# Side chains at the interface of a minibinder and a bacterial protein

The starting design is a helical minibinder of 64 residues with no reliably predicted position on its target, a bacterial carboxymuconolactone decarboxylase-like domain-containing protein.

Target sequence: MSYDIDEEKMAAGAAIVEKLGLLSKANPSLGDDLRAHTLQALFGTIWTRDGLELQQRSLITLTTLIALNREHELVLHFRGARNLGIDRATIEEVILHVAHYAGWPVAITASGVLDTVWKEMDEEMTQ

Starting binder sequence: SISEYFLNPESVTAEQFAEVYEENPHLAYAVAYFAGLGDIEELGRKSKNMTPEEFAEFVRRARR

Backbone model:
Amino acid sequence: MSYDIDEEKMAAGAAIVEKLGLLSKANPSLGDDLRAHTLQALFGTIWTRDGLELQQRSLITLTTLIALNREHELVLHFRGARNLGIDRATIEEVILHVAHYAGWPVAITASGVLDTVWKEMDEEMTQ
Amino acid sequence: SISEYFLNPESVTAEQFAEVYEENPHLAYAVAYFAGLGDIEELGRKSKNMTPEEFAEFVRRARR
């Protein structure tokens, strides 16, 4: 690994990832440098800045992923948004808004992913 | 330095994980993330009140 480890930022990043419910199995195809940047730079440095609330950062992330048609990442971040207390109605407003700026096909795709994720999480809550 | 655990996470023992967890639970989660431990999502849901020994047992089970 050529990336320097900052223990405080690593711990801060893990705290954010825990709040999002994204302490999932590390992607084994990522190199060590990308894993380090993901945890200490993205989550530990950017997501911890005071300028936006976590919920606001989550909505910005969703908007970007919807517009770029990133379905796998949408699954993760729809779950994250729900874990932060963002309700489905709010996410549906985001999808509708993005349809008018990024196009309807990506919005239709996002709506389908949202429905699947919400059903899966509802089932997890009954088990 | 705990930083060395990120360089060779697969060699970090369950006892070492428990020591890190006792001092800083979120740092232990970061090392587990680098170690590719299975069921980390389940860990994140259930872990808030684990003892260090319970975390060590989680690591042992995840590595089987």
């Amino acid at each position: 690994m050529s990336y320097d480890i900052d223990e405080e930022k690593m711990a801060a990043g893990a705290a954010i990832v825990e709040k999002l419910g994204l302490l999932s199995k590390a992607n084994p195809s990522l190199g060590d440098d990308l894993r380090a940047h993901t945890l200490q730079a993205l989550f530990g440095t950017i997501w911890t800045r005071d300028g936006l609330e976590l919920q606001q950062r989550s909505l910005i992330t969703l908007t970007t992923l919807i517009a770029l048609n990133r379905e796998h990442e949408l699954v993760l971040h729809f779950r994250g948004a729900r874990n932060l207390g963002i309700d489905r109605a709010t996410i549906e407003e985001v999808i509708l808004h993005v349809a008018h700026y990024a196009g309807w096909p990506v919005a239709i795709t996002a709506s389908g992913v949202l429905d699947t994720v919400w059903k899966e999480m509802d089932e997890e809550m009954t088990q | 330095s705990i930083s060395e655990y990120f360089l060779n996470p697969e060699s970090v023992t369950a006892e070492q994980f428990a020591e890190v967890y006792e001092e800083n639970p979120h740092l232990a989660y970061a090392v587990a993330y680098f170690a590719g431990l299975g069921d980390i999502e389940e860990l994140g849901r259930k872990s808030k009140n684990m003892t260090p020994e319970e975390f060590a047992e989680f690591v042992r089970r995840a590595r089987r």

All structures and binding outcomes here are computed, and none comes from an experiment. Each mutant is ranked against the parent sequence, meaning the best design up to that point.

## 1. p.Ile2Tyr

Problem: Binder Ile2 lies in helix 1, with no contacts that can be assigned reliably. Before p.Ile2Tyr goes on the order sheet, is it predicted to hurt binding?

Solution: No, it is predicted to help greatly, and this mutant becomes the parent sequence. The backbone of Tyr2 hydrogen-bonds to target Glu7. That bond does not need an aromatic ring, so the contacts leave the size of the gain unexplained.

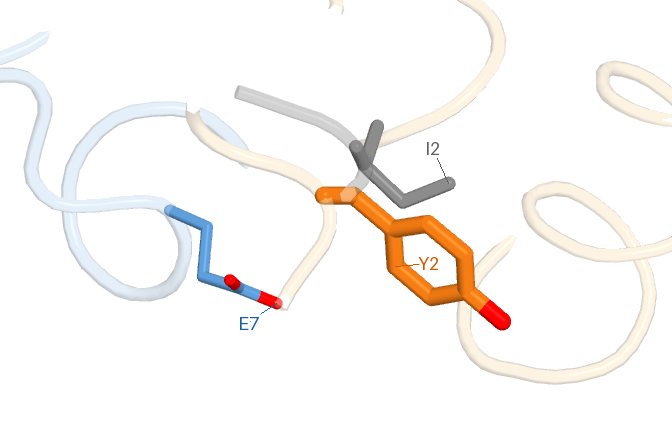
Close-up of p.Ile2Tyr, with the old side chain gray, the new one orange and target Glu7 blue. These views use one predicted model apiece and draw its polar contacts as dashes; a bond that most other predictions lack is treated as absent in the text.

## 2. p.Ile40Ala

Problem: Binder Ile40, in helix 4, nestles against target Ala14, Val17, Glu18 and Leu39. What happens to affinity when p.Ile40Ala is introduced?

Solution: Predicted affinity falls sharply, so Ile40 stays. Alanine gives up those contacts and only grazes target Leu23. Its methyl group is probably too small to fill this largely hydrophobic patch.

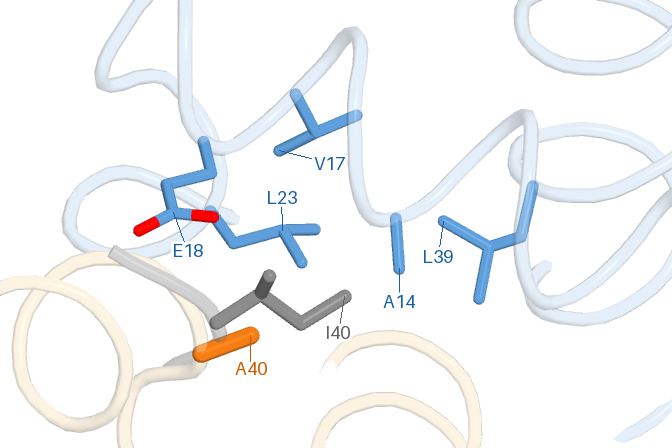
The p.Ile40Ala site with target Ala14, Val17, Glu18, Leu23 and Leu39.

## 3. p.Leu27Tyr

Problem: Binder Leu27, in helix 3, rests against target Glu7 and Ala11. Is it true that p.Leu27Tyr would leave binding unaffected?

Solution: No, predicted binding drops steeply, and the parent sequence is kept. The mutant cannot be placed reliably on the target. A bulky, rigid ring may not fit so close to the target helix.

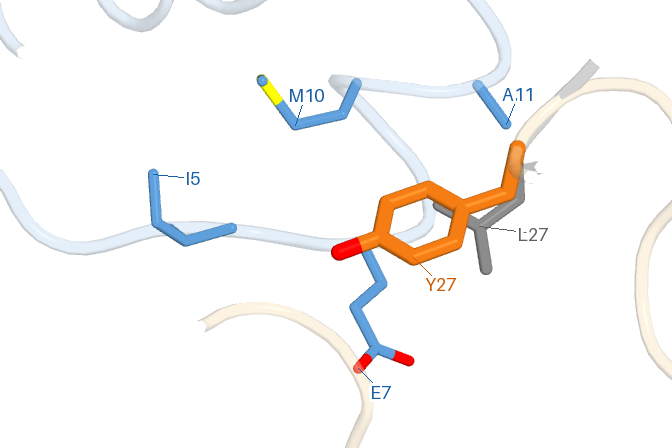
The p.Leu27Tyr site with target Ile5, Glu7, Met10 and Ala11.

## 4. p.Tyr29Arg

Problem: Binder Tyr29, in helix 3, only brushes target Glu18. Is the p.Tyr29Arg mutant better, worse or the same as the parent sequence at binding?

Solution: It is predicted to be better, and the substitution is carried forward. Arg29 forms a salt bridge with target Glu18. The backbones of binder Ser3 and Tyr33 gain hydrogen bonds to target Glu7 and Arg35, respectively. Binder Glu41 meets target Leu22, while binder His26 leaves target Ala14. A long, flexible side chain may reach the glutamate more easily than a ring, so charge need not explain the gain.

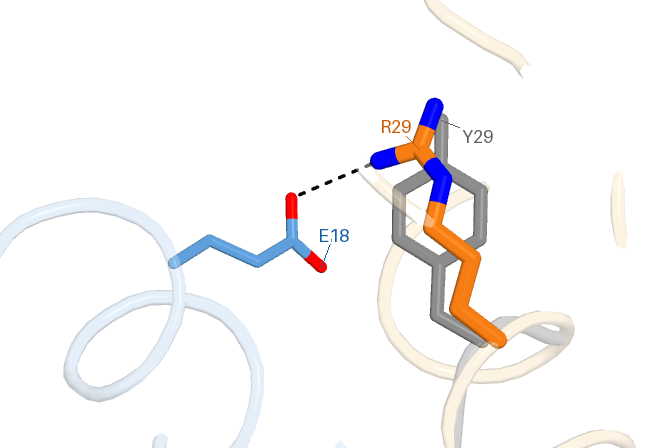
The p.Tyr29Arg site with target Glu18.

## 5. p.Asp39Phe

Problem: Binder Asp39 sits in a loop, in marginal contact with target loop residues Leu23, Ser24 and Ala26. What does p.Asp39Phe do to affinity?

Solution: It reduces predicted affinity, so Asp39 remains. Phe39 lies against target Ser24 and Pro28, but binder Tyr33 loses its hydrogen bond to target Arg35, and binder Phe34 and Glu41 part from target Asp32 and Leu22, respectively. Making room for the ring may shift the rest of the interface.

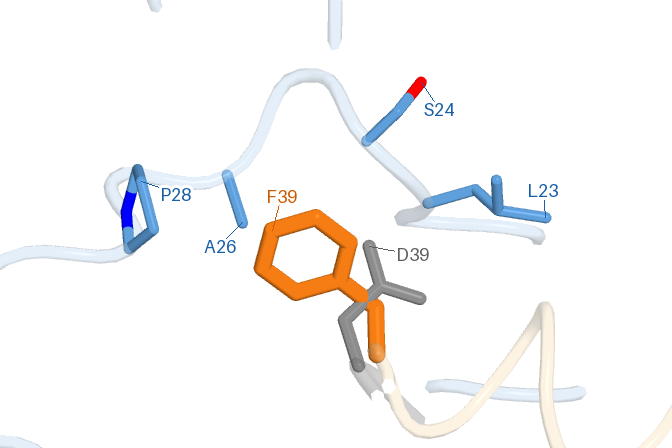
The p.Asp39Phe site with target Leu23, Ser24, Ala26 and Pro28.

## 6. p.Leu27Lys

Problem: Binder Leu27 presents a nonpolar surface to target Glu7 and Ala11. Is complex formation favoured or disfavoured by p.Leu27Lys?

Solution: It is strongly disfavoured in the prediction, and Leu27 stays. Although lysine could in principle pair with target Glu7, no dependable binding arrangement emerges. Partly burying a long, charged side chain may cost more than such a pair returns.

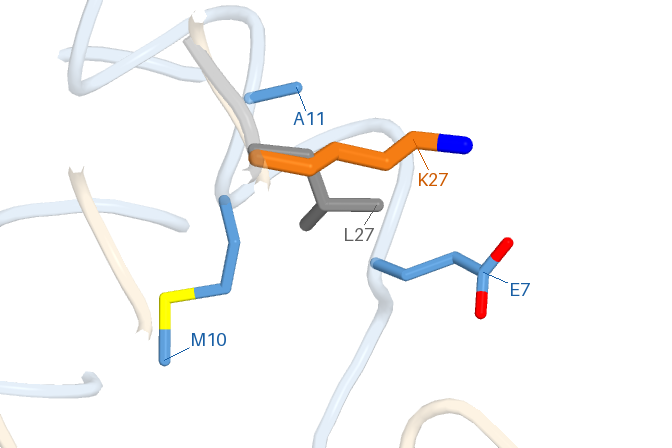
The p.Leu27Lys mutant laid onto the parent sequence's pose, with target Glu7, Met10 and Ala11.

## 7. p.Tyr33Glu

Problem: Binder Tyr33, in helix 3, leans on target Arg35 and Leu39, and its backbone hydrogen-bonds to that arginine. Would p.Tyr33Glu hurt binding?

Solution: Yes, predicted binding suffers badly, and the substitution is dropped. Glu33 trades those contacts for a hydrogen bond to target Ser24. A carboxylate probably cannot replace the broad ring that covers the leucine and arginine side chains.

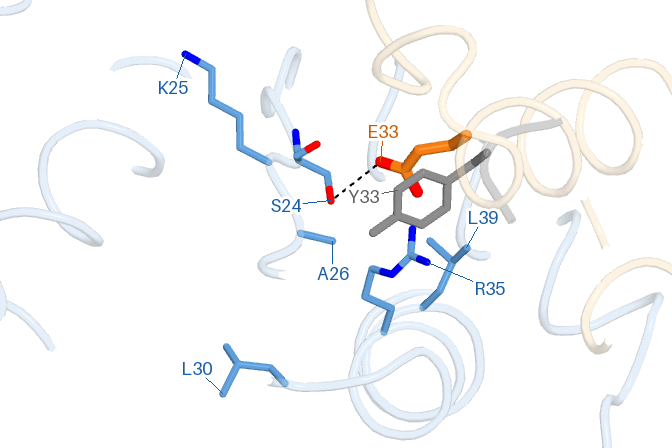
The p.Tyr33Glu site with target Ser24, Lys25, Ala26, Leu30, Arg35 and Leu39.

## 8. p.Asn24Ile

Problem: Binder Asn24, a loop residue, just reaches target Ala11. What happens to affinity with p.Asn24Ile?

Solution: Computed affinity falls a long way, so Asn24 is retained. The mutant has no well-defined placement, which the loss of so faint a contact does not explain. Asparagine often supports turns and helix starts, and a branched, nonpolar residue might distort this loop.

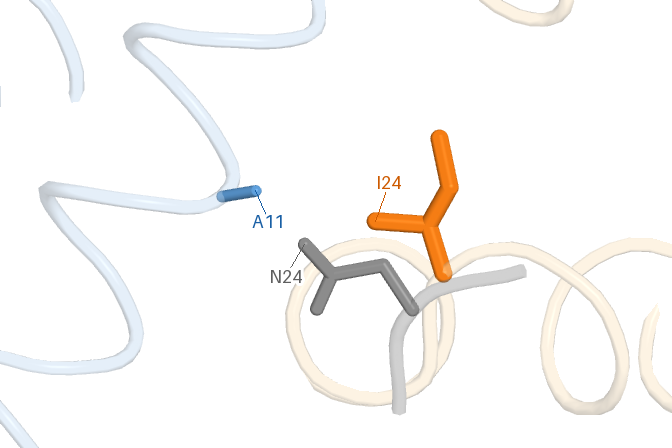
The p.Asn24Ile site with target Ala11.

## 9. p.Arg29Met

Problem: Binder Arg29 makes a salt bridge with target Glu18. Is it true that p.Arg29Met would leave binding unaffected?

Solution: Yes, predicted binding is essentially unaffected, and the parent sequence keeps Arg29. Met29 lies alongside target Glu18, and binder His26 regains target Ala14. The hydrogen bond from binder Tyr33 to target Arg35 disappears, as does the contact of binder Glu41 with target Leu22. The salt bridge appears dispensable when a flexible chain supplies packing instead.

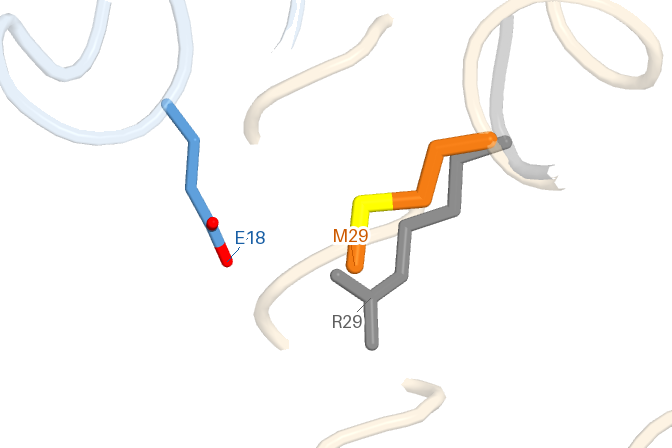
The p.Arg29Met site with target Glu18.

## 10. p.Phe34Asp

Problem: Binder Phe34, in helix 3, sits among target Met10, Asp32, Arg35 and Ala36. Does p.Phe34Asp favour or disfavour complex formation?

Solution: It is predicted to disfavour it heavily, so Phe34 stays. The binder's position becomes uncertain. Aspartate probably leaves the ring's space unfilled, and it may also repel target Asp32.

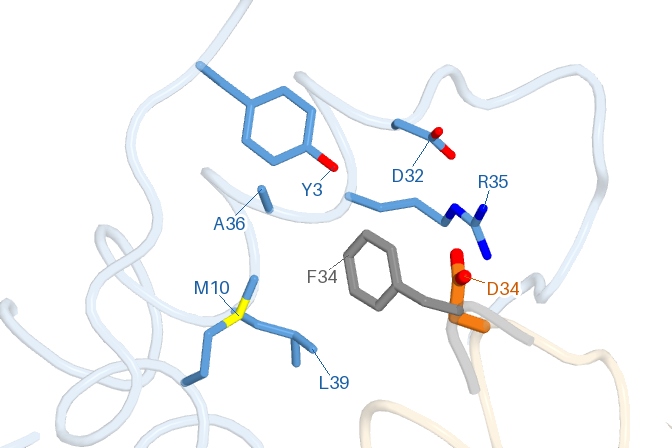
The p.Phe34Asp mutant laid onto the parent sequence's pose, with target Tyr3, Met10, Asp32, Arg35, Ala36 and Leu39.

## 11. p.Tyr33Gln

Problem: Binder Tyr33 covers target Arg35 and Leu39, with a backbone hydrogen bond to the former. What does p.Tyr33Gln do to affinity?

Solution: It greatly reduces modelled affinity, and Tyr33 is kept. Gln33 hydrogen-bonds to target Ser24, while binder Leu27 and Glu41 lose their packing against target Ala11 and Leu23, respectively. Since neutral glutamine and charged glutamate both fare poorly, the missing ring is a likelier cause than charge.

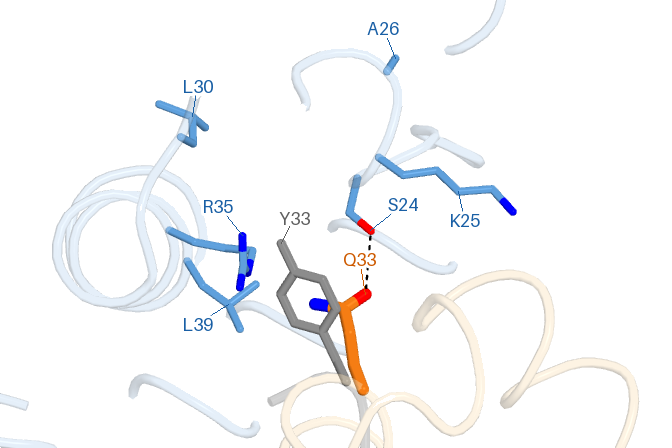
The p.Tyr33Gln site with target Ser24, Lys25, Ala26, Leu30, Arg35 and Leu39.

## 12. p.Leu27Ala

Problem: Binder Leu27 contacts the target helix at Glu7 and Ala11. Is complex formation favoured or disfavoured by p.Leu27Ala?

Solution: Neither, as predicted binding is about the same, and the parent sequence stands. Ala27 only skims target Ala11, and binder His26 loses its packing there. Binder Tyr2 now presses against target Glu7 and hydrogen-bonds to its backbone. Either leucine's packing contributes little or these new contacts make up for it.

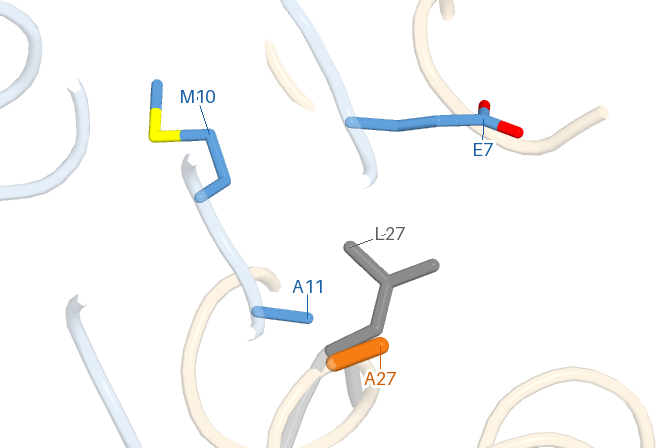
The p.Leu27Ala site with target Glu7, Met10 and Ala11.

## 13. p.Phe34Gln

Problem: The ring of binder Phe34 touches target Met10, Asp32, Arg35 and Ala36. Before ordering p.Phe34Gln, should we expect it to hurt binding?

Solution: Yes, predicted binding suffers severely, and Phe34 remains. No trustworthy pose is found. With an uncharged polar replacement also faring badly, the site seems to need a large hydrophobic side chain.

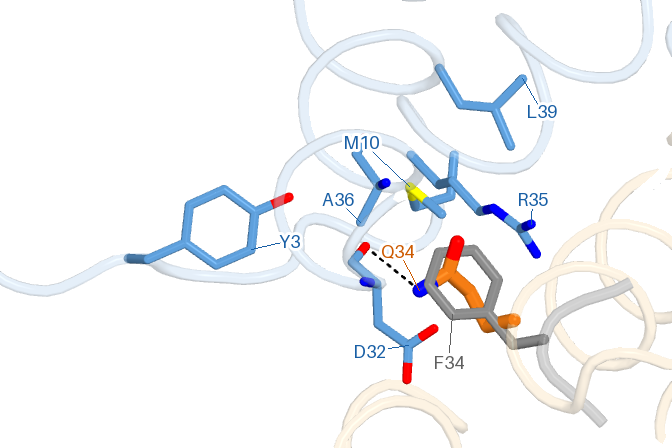
The p.Phe34Gln site with target Tyr3, Met10, Asp32, Arg35, Ala36 and Leu39.

## 14. p.Leu27Pro

Problem: Binder Leu27 meets target Glu7 and Ala11 from helix 3. What happens to affinity when p.Leu27Pro is introduced?

Solution: Predicted affinity falls steeply, leaving the parent sequence unchanged. The mutant finds no settled position on the target. Because alanine is tolerated, smaller size is an unlikely cause. Proline lacks a backbone amide hydrogen and restricts backbone geometry, so it may distort the helix.

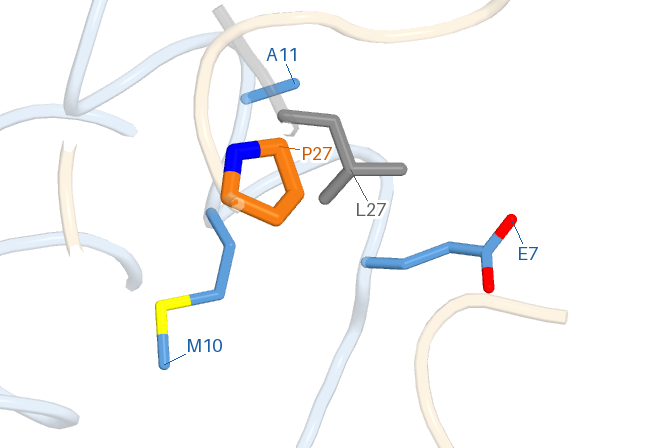
The p.Leu27Pro mutant laid onto the parent sequence's pose, with target Glu7, Met10 and Ala11.

## 15. p.Glu41Ser

Problem: Binder Glu41, in helix 4, lies against target loop residues Gly21, Leu22 and Leu23. Is it true that p.Glu41Ser would leave binding unaffected?

Solution: No, predicted binding rises, and this mutant becomes the parent sequence. Ser41 hydrogen-bonds to the backbone of target Val17 and Leu22 and still touches target Gly21. Binder Arg29 and Phe34 gain packing against target Glu18 and Leu39, respectively. Binder Asp39 hydrogen-bonds to the backbone of target Ser24, though binder Ser3 loses its bond to target Glu7. A short hydroxyl side chain probably satisfies exposed backbone groups while letting the surfaces close together.

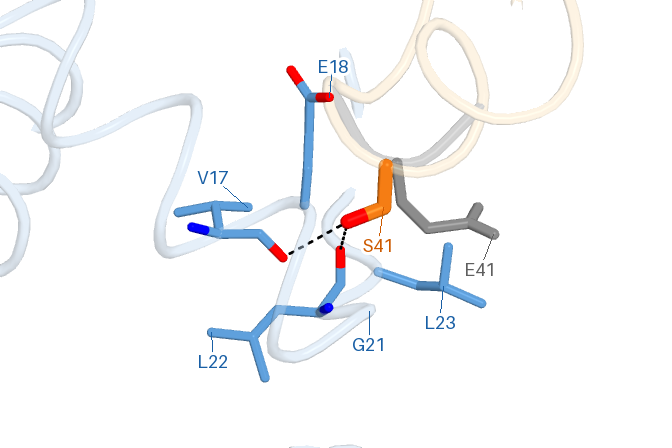
The p.Glu41Ser site with target Val17, Glu18, Gly21, Leu22 and Leu23.

## 16. p.Phe6Ala

Problem: Binder Phe6, in helix 1, rests on target Ile5 and Met10. Does the p.Phe6Ala mutant bind better, worse or the same as the parent sequence?

Solution: It is predicted to bind far worse, so Phe6 is kept. Ala6 touches the same residues, and binder Ser3 regains its backbone bond to target Glu7. However, binder Leu27 and Tyr33 lose packing against target Ala11 and Leu39, respectively. The ring probably buries more nonpolar surface and helps seat helix 3.

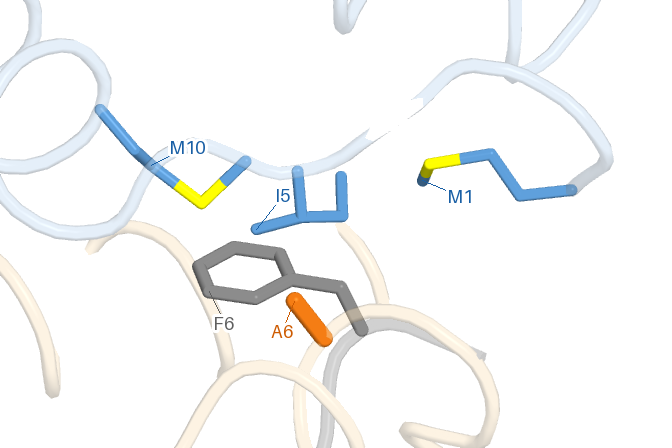
The p.Phe6Ala site with target Met1, Ile5 and Met10.

## 17. p.Ser41Leu

Problem: Binder Ser41 touches target Gly21 and hydrogen-bonds to the target backbone at Val17 and Leu22. What does p.Ser41Leu do to affinity?

Solution: It reduces predicted affinity sharply, and Ser41 stays. Leu41 contacts target Gly21 and Leu23, but its side chain cannot form hydrogen bonds. The contacts that binder Arg29, Phe34 and Asp39 gain with serine also vanish, suggesting that the extra bulk holds the surfaces apart.

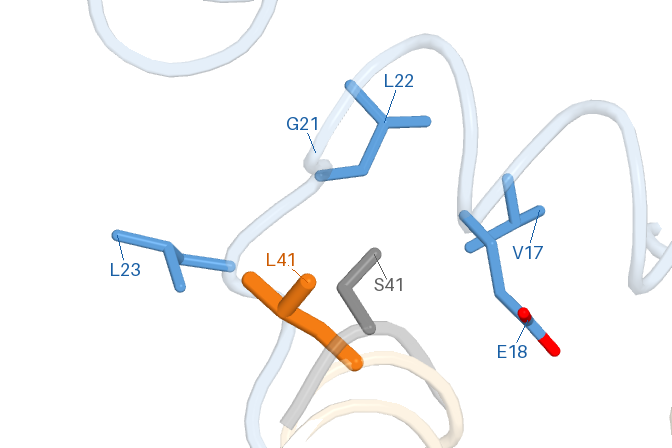
The p.Ser41Leu site with target Val17, Glu18, Gly21, Leu22 and Leu23.

## What this target wants from a binder

The best design in the series carries p.Ile2Tyr + p.Tyr29Arg + p.Glu41Ser. It ranks far above the start in predicted binding, and its interface is modelled with confidence.

Final binder sequence: SYSEYFLNPESVTAEQFAEVYEENPHLARAVAYFAGLGDISELGRKSKNMTPEEFAEFVRRARR

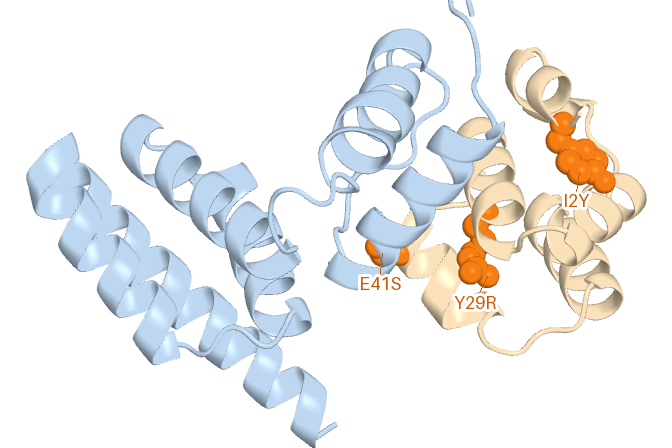
The whole final complex, with the target pale blue, the binder pale orange and the side chains that differ from the start as orange spheres.

The predictions favour large hydrophobic or aromatic side chains as the core of the interface. Binder Phe6 covers target Ile5 and Met10, while binder Tyr33, Phe34 and Ile40 gather around target Leu39. Alanine at binder position 6 or 40 is very costly, as is an acid or amide at 33 or 34.

Around that core, the predictions favour a small hydrogen-bonding serine at binder position 41, facing the target backbone, and a long, flexible arginine or methionine at 29, beside target Glu18. They also prefer tyrosine at binder position 2 and asparagine at 24 over isoleucine, for reasons the contacts do not settle.

Binder position 27 accepts leucine or alanine, but the predictions argue against tyrosine, lysine or proline there. They likewise argue against hydrophobic bulk facing the target loop from Gly21 to Ala26, whether phenylalanine at binder position 39 or leucine at 41.